A phenylalanine on one of the target's strands lies at the heart of this site, where both chains of an antibody Fv reach it. The target is a bacterial protein containing a MutS-like N-terminal domain. Every structure and every effect on binding described here comes from computation, not experiment.

Target sequence: MIAKKLINRYKELKQQVPDCILVMQVGIFMQVMNDDAHTIAELTGLQLQMGGDVNQPVVVGGFPHSGLNKYVGLLVREGHSVAVALQDEQKERHIREIIRVEIQKL

Starting antibody: VH: EVKLEESGGGLVQPGGSMKLSCAASGFTFSKHEMNWVRQSPEKGLEWVAEIEEKSFNSAIYYAESVKERFTILRDDSKSSVYLQMNSLRAEDTGIYYCSRINIVSETRPEAAMDVWGAGTTVTVSS VL: DIQMTQSPTSLSASVGETVTITCRTSENVIFLLTWYQQKQGKSPQVLVYNAKNLADGVPSRFSGSGSGTQYSLKINSLQPEDFGTYYCQHLFDTPRTFGGGTKLEIK

Modelled complex:
Amino acid sequence: MIAKKLINRYKELKQQVPDCILVMQVGIFMQVMNDDAHTIAELTGLQLQMGGDVNQPVVVGGFPHSGLNKYVGLLVREGHSVAVALQDEQKERHIREIIRVEIQKL
Amino acid sequence: EVKLEESGGGLVQPGGSMKLSCAASGFTFSKHEMNWVRQSPEKGLEWVAEIEEKSFNSAIYYAESVKERFTILRDDSKSSVYLQMNSLRAEDTGIYYCSRINIVSETRPEAAMDVWGAGTTVTVSS
Amino acid sequence: DIQMTQSPTSLSASVGETVTITCRTSENVIFLLTWYQQKQGKSPQVLVYNAKNLADGVPSRFSGSGSGTQYSLKINSLQPEDFGTYYCQHLFDTPRTFGGGTKLEIK
């Protein structure tokens, strides 16, 4: 049930930033899901696993919270805007930073 | 060898104060979350507090039972973590361990509290 | 807080038997579940991390399984050195809650 709640929260936050790769804090890890997980794995070699249940399967990737700047830097260098969601003291997760890439400028 | 060593335990009266220390060696201390865990016959193992590593401003978390009475501190220059305990109660009696969280993989969400000290005993009794 | 319900609370078994200890979590901990062994007078030692990964040096007679909210530690062919207390813990969130423990006594 908690994994479903986290999956739903990821989807809610992703709707606010549909043009960004969303990385969401879960404890000491940052997580990415579905299309964003595939994108980050292709660029970084991050390993993916299946999450959720049979009724709501989700592809999930995760990396240490301490690696956040490294992964964000790699994504931005490859032209991806990134949204970072962090948890507060009540473990509620909110987007706290958006790094947008200006791909159109030459 | 990775090693943690607690000290500072002893006998203290209810309402008293005590400071525990944990000295680390054999690893890059500043890159690890550090934890205090206590143990009593009545409650078994009980997580007490965590202090995160510096890249997240050393964020601090407490068990509800010790919040506002205990303070966890770290000193990366001395590879040490501390637990200041105030307003001690009988239920705080136990063996206090420090432990690190070790990130086992940089590409998978894998971690363990893999190294523990031998513990230091705190007895809160009249 | 995530509640960890460990069962049984105590268990007696003979050398050579197979036993299973269970840990139920009130929330999905996404495989971030650790099993510890604690021998009397010693600090806890990791047996299994991330639900099913054996820590270095742990005999293959130990195995972890489970997902979501249900996890198990299985000990095949019990040895005299396996007596002690076993705990589960999650690392999904803070507080890093432990199960109540299972005391394993060898007959």

Numbering runs sequentially along each chain. Antibody residues are marked heavy or light, and all others are the target's. At the start, heavy CDR3 and light Leu32 meet that phenylalanine, Phe29, while heavy Glu106 pairs with Lys70 and light Asp93 with Lys91.

The first candidate changes heavy Glu110 to Ser and heavy Ala111 to Ile, both beside Phe29, and light Glu27 to Trp, against Ile2. It ranks far worse than the start. No reliable pose emerges; added bulk may crowd the site, but no single substitution can be blamed.

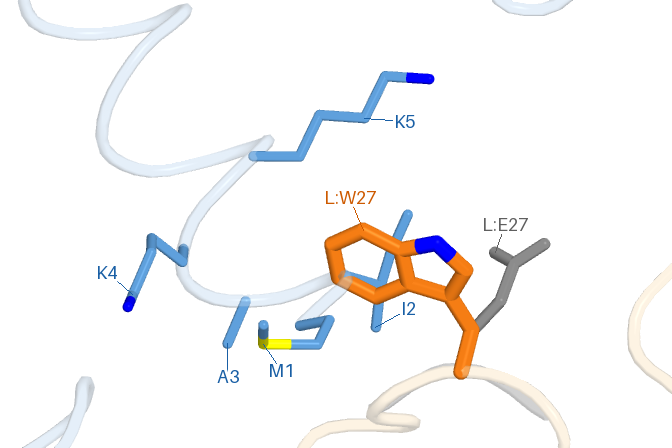
Light Glu27 to Trp, overlaid on the earlier pose near Met1 to Lys5, with the old side chain gray, the new orange and target residues blue. Dashes in these pictures mark polar contacts in a single prediction; the text goes by what most predictions agree on, which may be fewer bonds.

Heavy Ile103, which lies against Ile28, Phe29 and Pro64, is next changed to Phe. Predicted binding improves, making this the running best. The ring keeps those partners and reaches His65, which also gains a hydrogen bond from heavy Glu33. A broader nonpolar side chain probably covers this patch more fully.

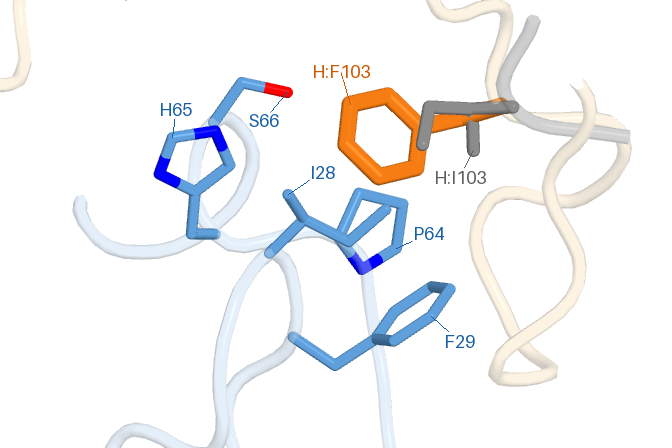
Heavy Ile103 to Phe, with Ile28, Phe29, Pro64, His65 and Ser66.

Another candidate changes heavy Glu53 to His, light Ile30 to Tyr and light Phe31 to Arg. The isoleucine rests on Ile2; the glutamate only grazes Ser66, and the phenylalanine Met1 and Gln49. The result ranks far worse. Heavy His53 settles against Ser66, but light Tyr30 leaves Ile2 and light Asn28 leaves Ala3, suggesting a looser hold on the target's first helix.

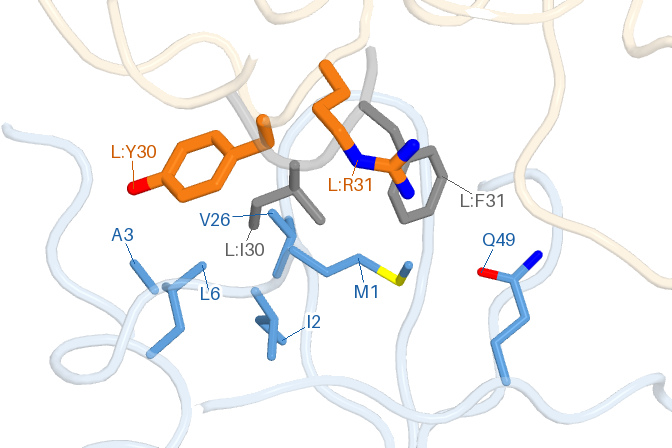
Light Ile30 to Tyr and Phe31 to Arg, near Ile2, Ala3 and Gln49.

Heavy Ile101 to Val and light Leu91 to Ile, both near Ile28, come with light Phe92 to Leu, which replaces a ring lying on Leu6 and Val26. This candidate is predicted to bind worse. Light Ile91 finds Phe29, but heavy Val101 nearly loses Ile28 and light Leu92 trades Val26 for Ile2. The smaller side chains may leave nonpolar surface uncovered.

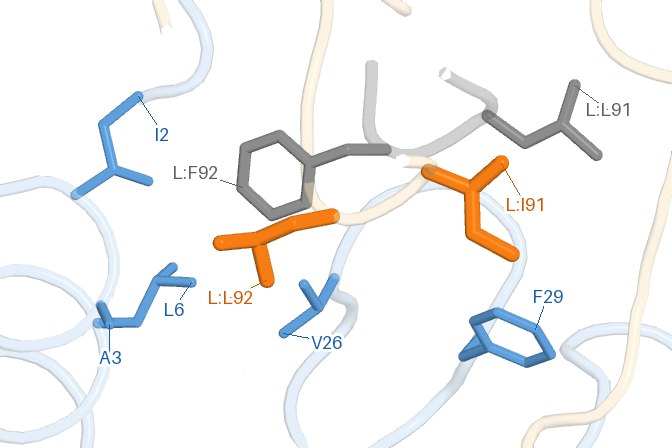
Light Phe92 to Leu and Leu91 to Ile, near Ile2, Leu6, Val26 and Phe29.

Heavy Ser55, which brushes Ser66, changes to Gln, and light Leu32, against Phe29, changes to Phe. The pair ranks far worse and yields no dependable pose. A second ring may not fit beside Phe29, though the glutamine could equally be responsible.

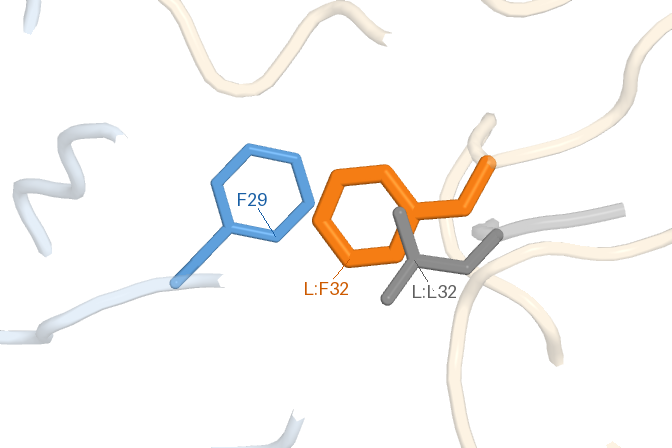
Light Leu32 to Phe, beside Phe29.

The next substitutions are heavy Phe56 to Ser, against His65, and heavy Ile101 to Leu, against Ile28. Binding is predicted to be worse. The leucine keeps its partner and the serine hydrogen-bonds to His65, but that bond may not repay the loss of a ring.

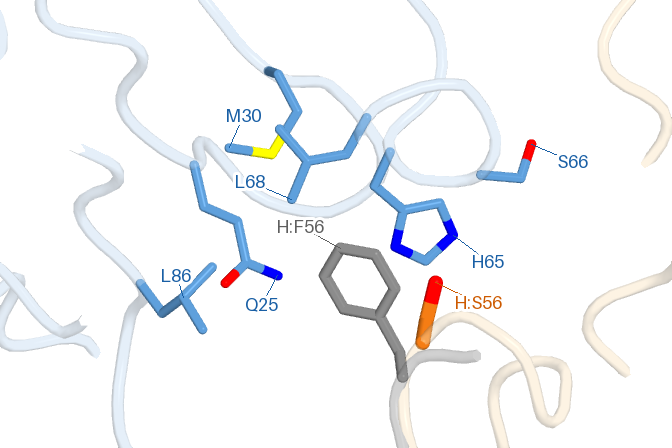
Heavy Phe56 to Ser, near Met30, His65, Leu68 and Leu86.

Heavy Pro109, touching Phe29 and Gly62, changes to Met, while light Leu32, also on Phe29, changes to Val. The candidate ranks better, and both are carried forward. Both still touch Phe29, although heavy Ala111 no longer does, and the methionine extends to Gln31. A flexible chain and a compact one plausibly share this surface well.

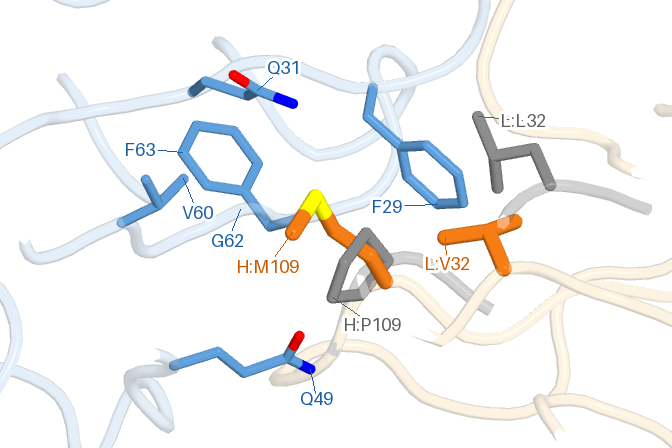
Heavy Pro109 to Met and light Leu32 to Val, around Phe29, Gln31 and Gly62.

Heavy Phe56, now only skimming Leu86, changes to His; heavy Glu106, paired with Lys70, to Asp; and light Phe31, against Gln49, to Asp. Together they rank better and become the running best. The histidine both contacts and hydrogen-bonds to His65, and the shorter heavy Asp106 keeps the salt bridge. Light Asp31 hardly meets Gln49, but light Asn28 and Ile30 gain hydrogen bonds to the Gly52 backbone and Gln49, respectively. These polar links may explain the shared gain.

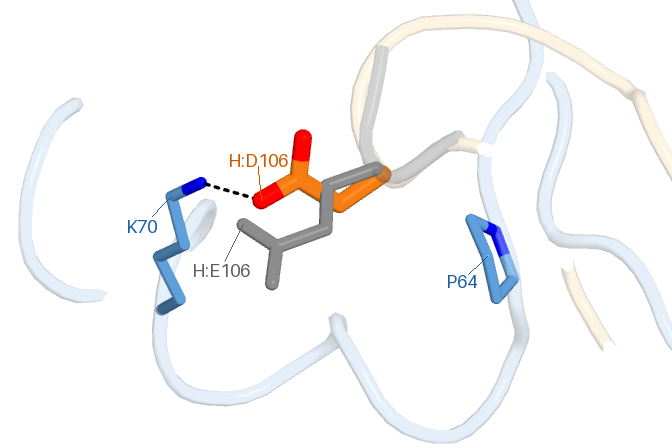
Heavy Glu106 to Asp, with Pro64 and Lys70.

Light Ala55, which has no lasting target contact, changes to Gly, alongside light Phe92 to Tyr, against Leu6. The prediction is for worse binding. The tyrosine keeps Leu6 and adds a hydrogen bond to Gln31, so the contacts do not explain the decline.

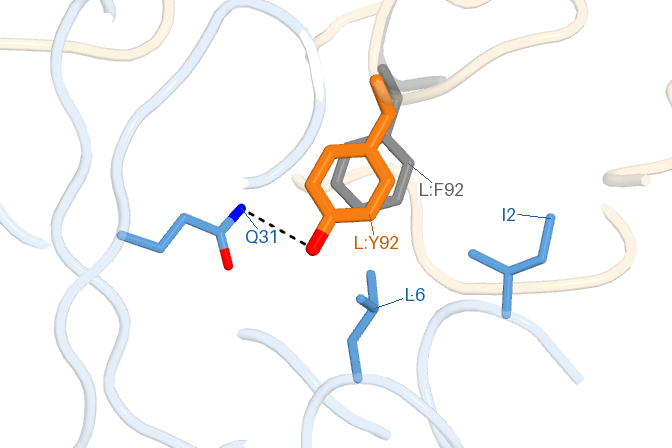
Light Phe92 to Tyr, with Ile2, Leu6 and Gln31.

Heavy Ser55 to Asp and heavy Ser105 to Ala alter residues that just graze His65 and Pro64, respectively. This candidate ranks far worse. The aspartate finds no steady partner, the alanine remains marginal, and contacts with Ile28, Met1 and Ile2 are lost elsewhere. The serines may help shape their loops.

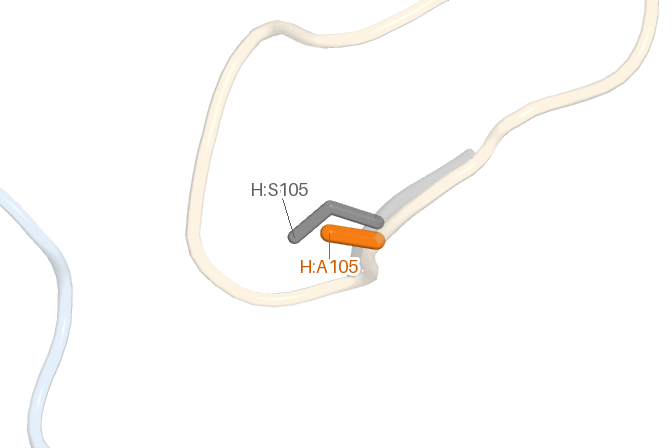
Heavy Ser105 to Ala, with no target residue close enough to draw.

Heavy Phe103, on its nonpolar patch, changes to Arg; light Ile30, against Gln49 and Gly51, to Leu; and light Thr94, hydrogen-bonded to Lys91, to Val. Predicted binding is far worse. The arginine bonds to Ser66 but abandons Ile28 and Phe29, a likely cost. The valine also forfeits a side-chain hydrogen bond, and the leucine trades Gly51 for Val60 as light Asn28 releases Gly52.

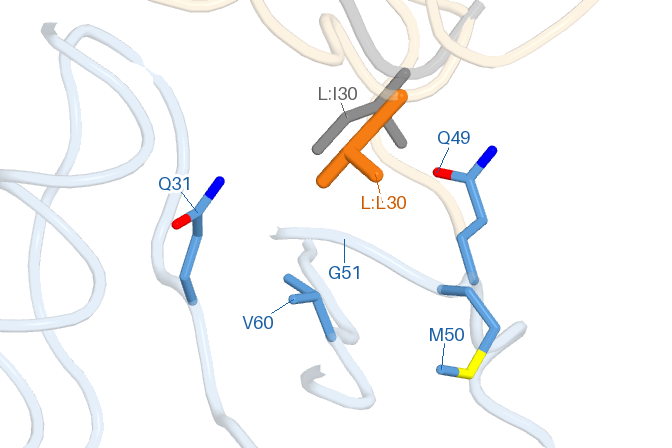
Light Ile30 to Leu, near Gln49, Gly51 and Val60.

Heavy Thr107, joined backbone to backbone with Gln47, changes to Asn, while light Ile30, on Gln49 and Gly51, changes to Phe. The pair ranks worse. The asparagine adds contacts with Gly45 and Leu46 and the ring reaches Val60, but the bond from light Asn28 to Gly52 disappears, perhaps outweighing them.

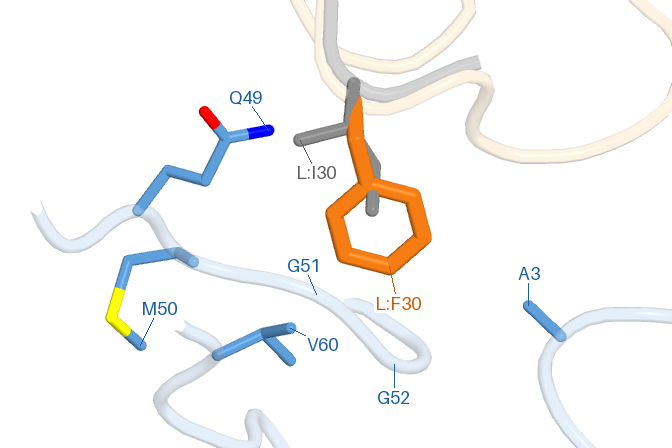
Light Ile30 to Phe, near Gln49, Gly51, Gly52 and Val60.

Heavy Ser55, at the edge of His65, changes to Gln, with heavy Arg108 to Leu, against Gln47. The candidate falls far below the running best. The leucine adds Gln49 and the glutamine has no steady contact, which hardly accounts for the drop. Every candidate replacing heavy Ser55 has fared far worse, though none changes it alone.

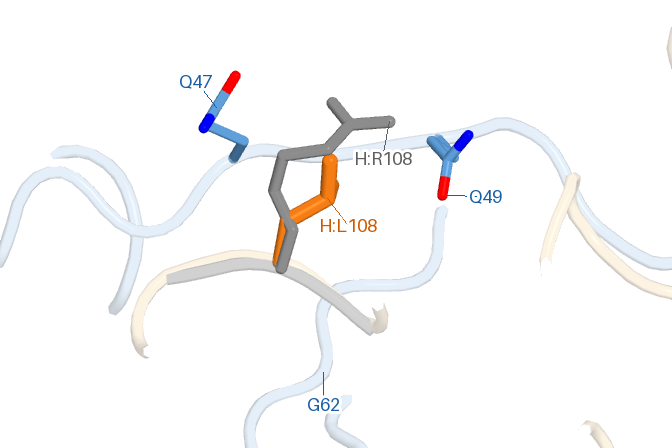
Heavy Arg108 to Leu, with Gln47, Gln49 and Gly62.

Light Ile30 to Phe is then tried by itself, again replacing the side chain on Gln49 and Gly51. It ranks worse. The ring gains Val60 but loses Gly51 and the backbone bond to Gln49, and light Asn28 again releases Gly52. Bulk here probably displaces the loop, and could explain the earlier decline alongside heavy Asn107.

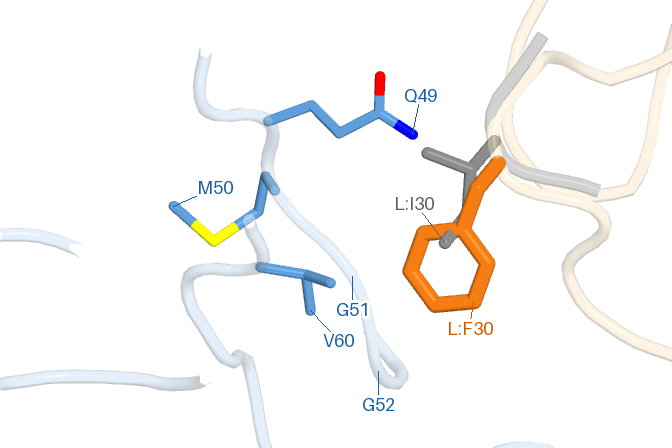
Light Ile30 to Phe, with Gln49 to Gly52 and Val60.

A further candidate changes heavy Glu33 to Ile, on Ile28; heavy His56 to Trp, on His65; heavy Thr107 to Asn, at Gln47; and light Arg96 to Leu, at the fringe of Ile28. It is predicted to bind better, and all are kept. The tryptophan retains a hydrogen bond to His65 while spreading over Gln25, Met30, Leu68 and Leu86. The isoleucine adds His65, the asparagine adds Leu46, and light Leu96 has no steady partner. Heavy Glu52 and Glu53 also bond to His65. The indole's wide coverage is a plausible contributor, but its effect is not isolated.

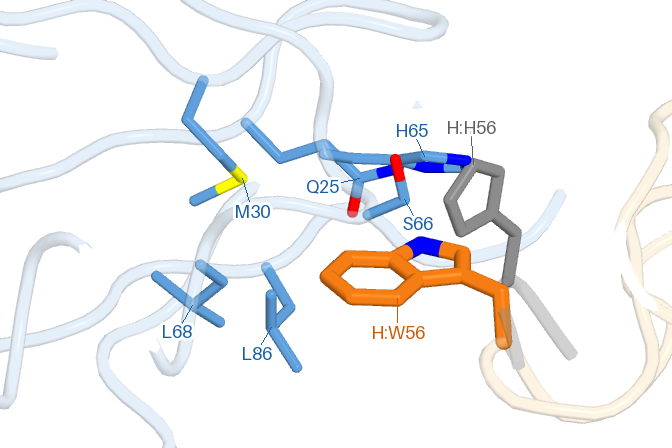
Heavy His56 to Trp, with Gln25, Met30, His65, Leu68 and Leu86.

This last design is the overall best, ranking far better than the start, with a confidently predicted interface.

Final antibody: VH: EVKLEESGGGLVQPGGSMKLSCAASGFTFSKHIMNWVRQSPEKGLEWVAEIEEKSWNSAIYYAESVKERFTILRDDSKSSVYLQMNSLRAEDTGIYYCSRINFVSDNRMEAAMDVWGAGTTVTVSS VL: DIQMTQSPTSLSASVGETVTITCRTSENVIDVLTWYQQKQGKSPQVLVYNAKNLADGVPSRFSGSGSGTQYSLKINSLQPEDFGTYYCQHLFDTPLTFGGGTKLEIK

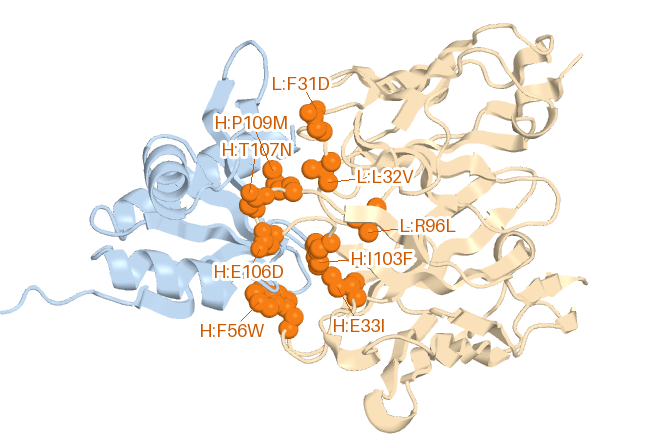
The final complex, target pale blue and antibody pale orange, with side chains that differ from the start as orange spheres.

The predictions favor nonpolar cover for Ile28, Phe29 and Pro64: an aromatic ring at heavy 103, the only gain traced to a single substitution, supported by heavy Ile33, Ile101 and Met109 and a compact light Val32. Around His65 they favor a ring that can hydrogen-bond at heavy 56, with acidic neighbors. Light Phe92 covers Leu6 and Val26. At the rim, acids at heavy 106 and light 93 answer Lys70, Lys91 and Arg93, while heavy 107 and light 28 and 30 hydrogen-bond along the stretch from Gln47 to Gly52.

They disfavor phenylalanine at light 30 and, on evidence from combined substitutions only, arginine at heavy 103, a ring at light 32, serine at heavy 56 and replacement of heavy Ser55. An added contact is no guarantee of a better prediction, especially when it costs an existing hydrogen bond.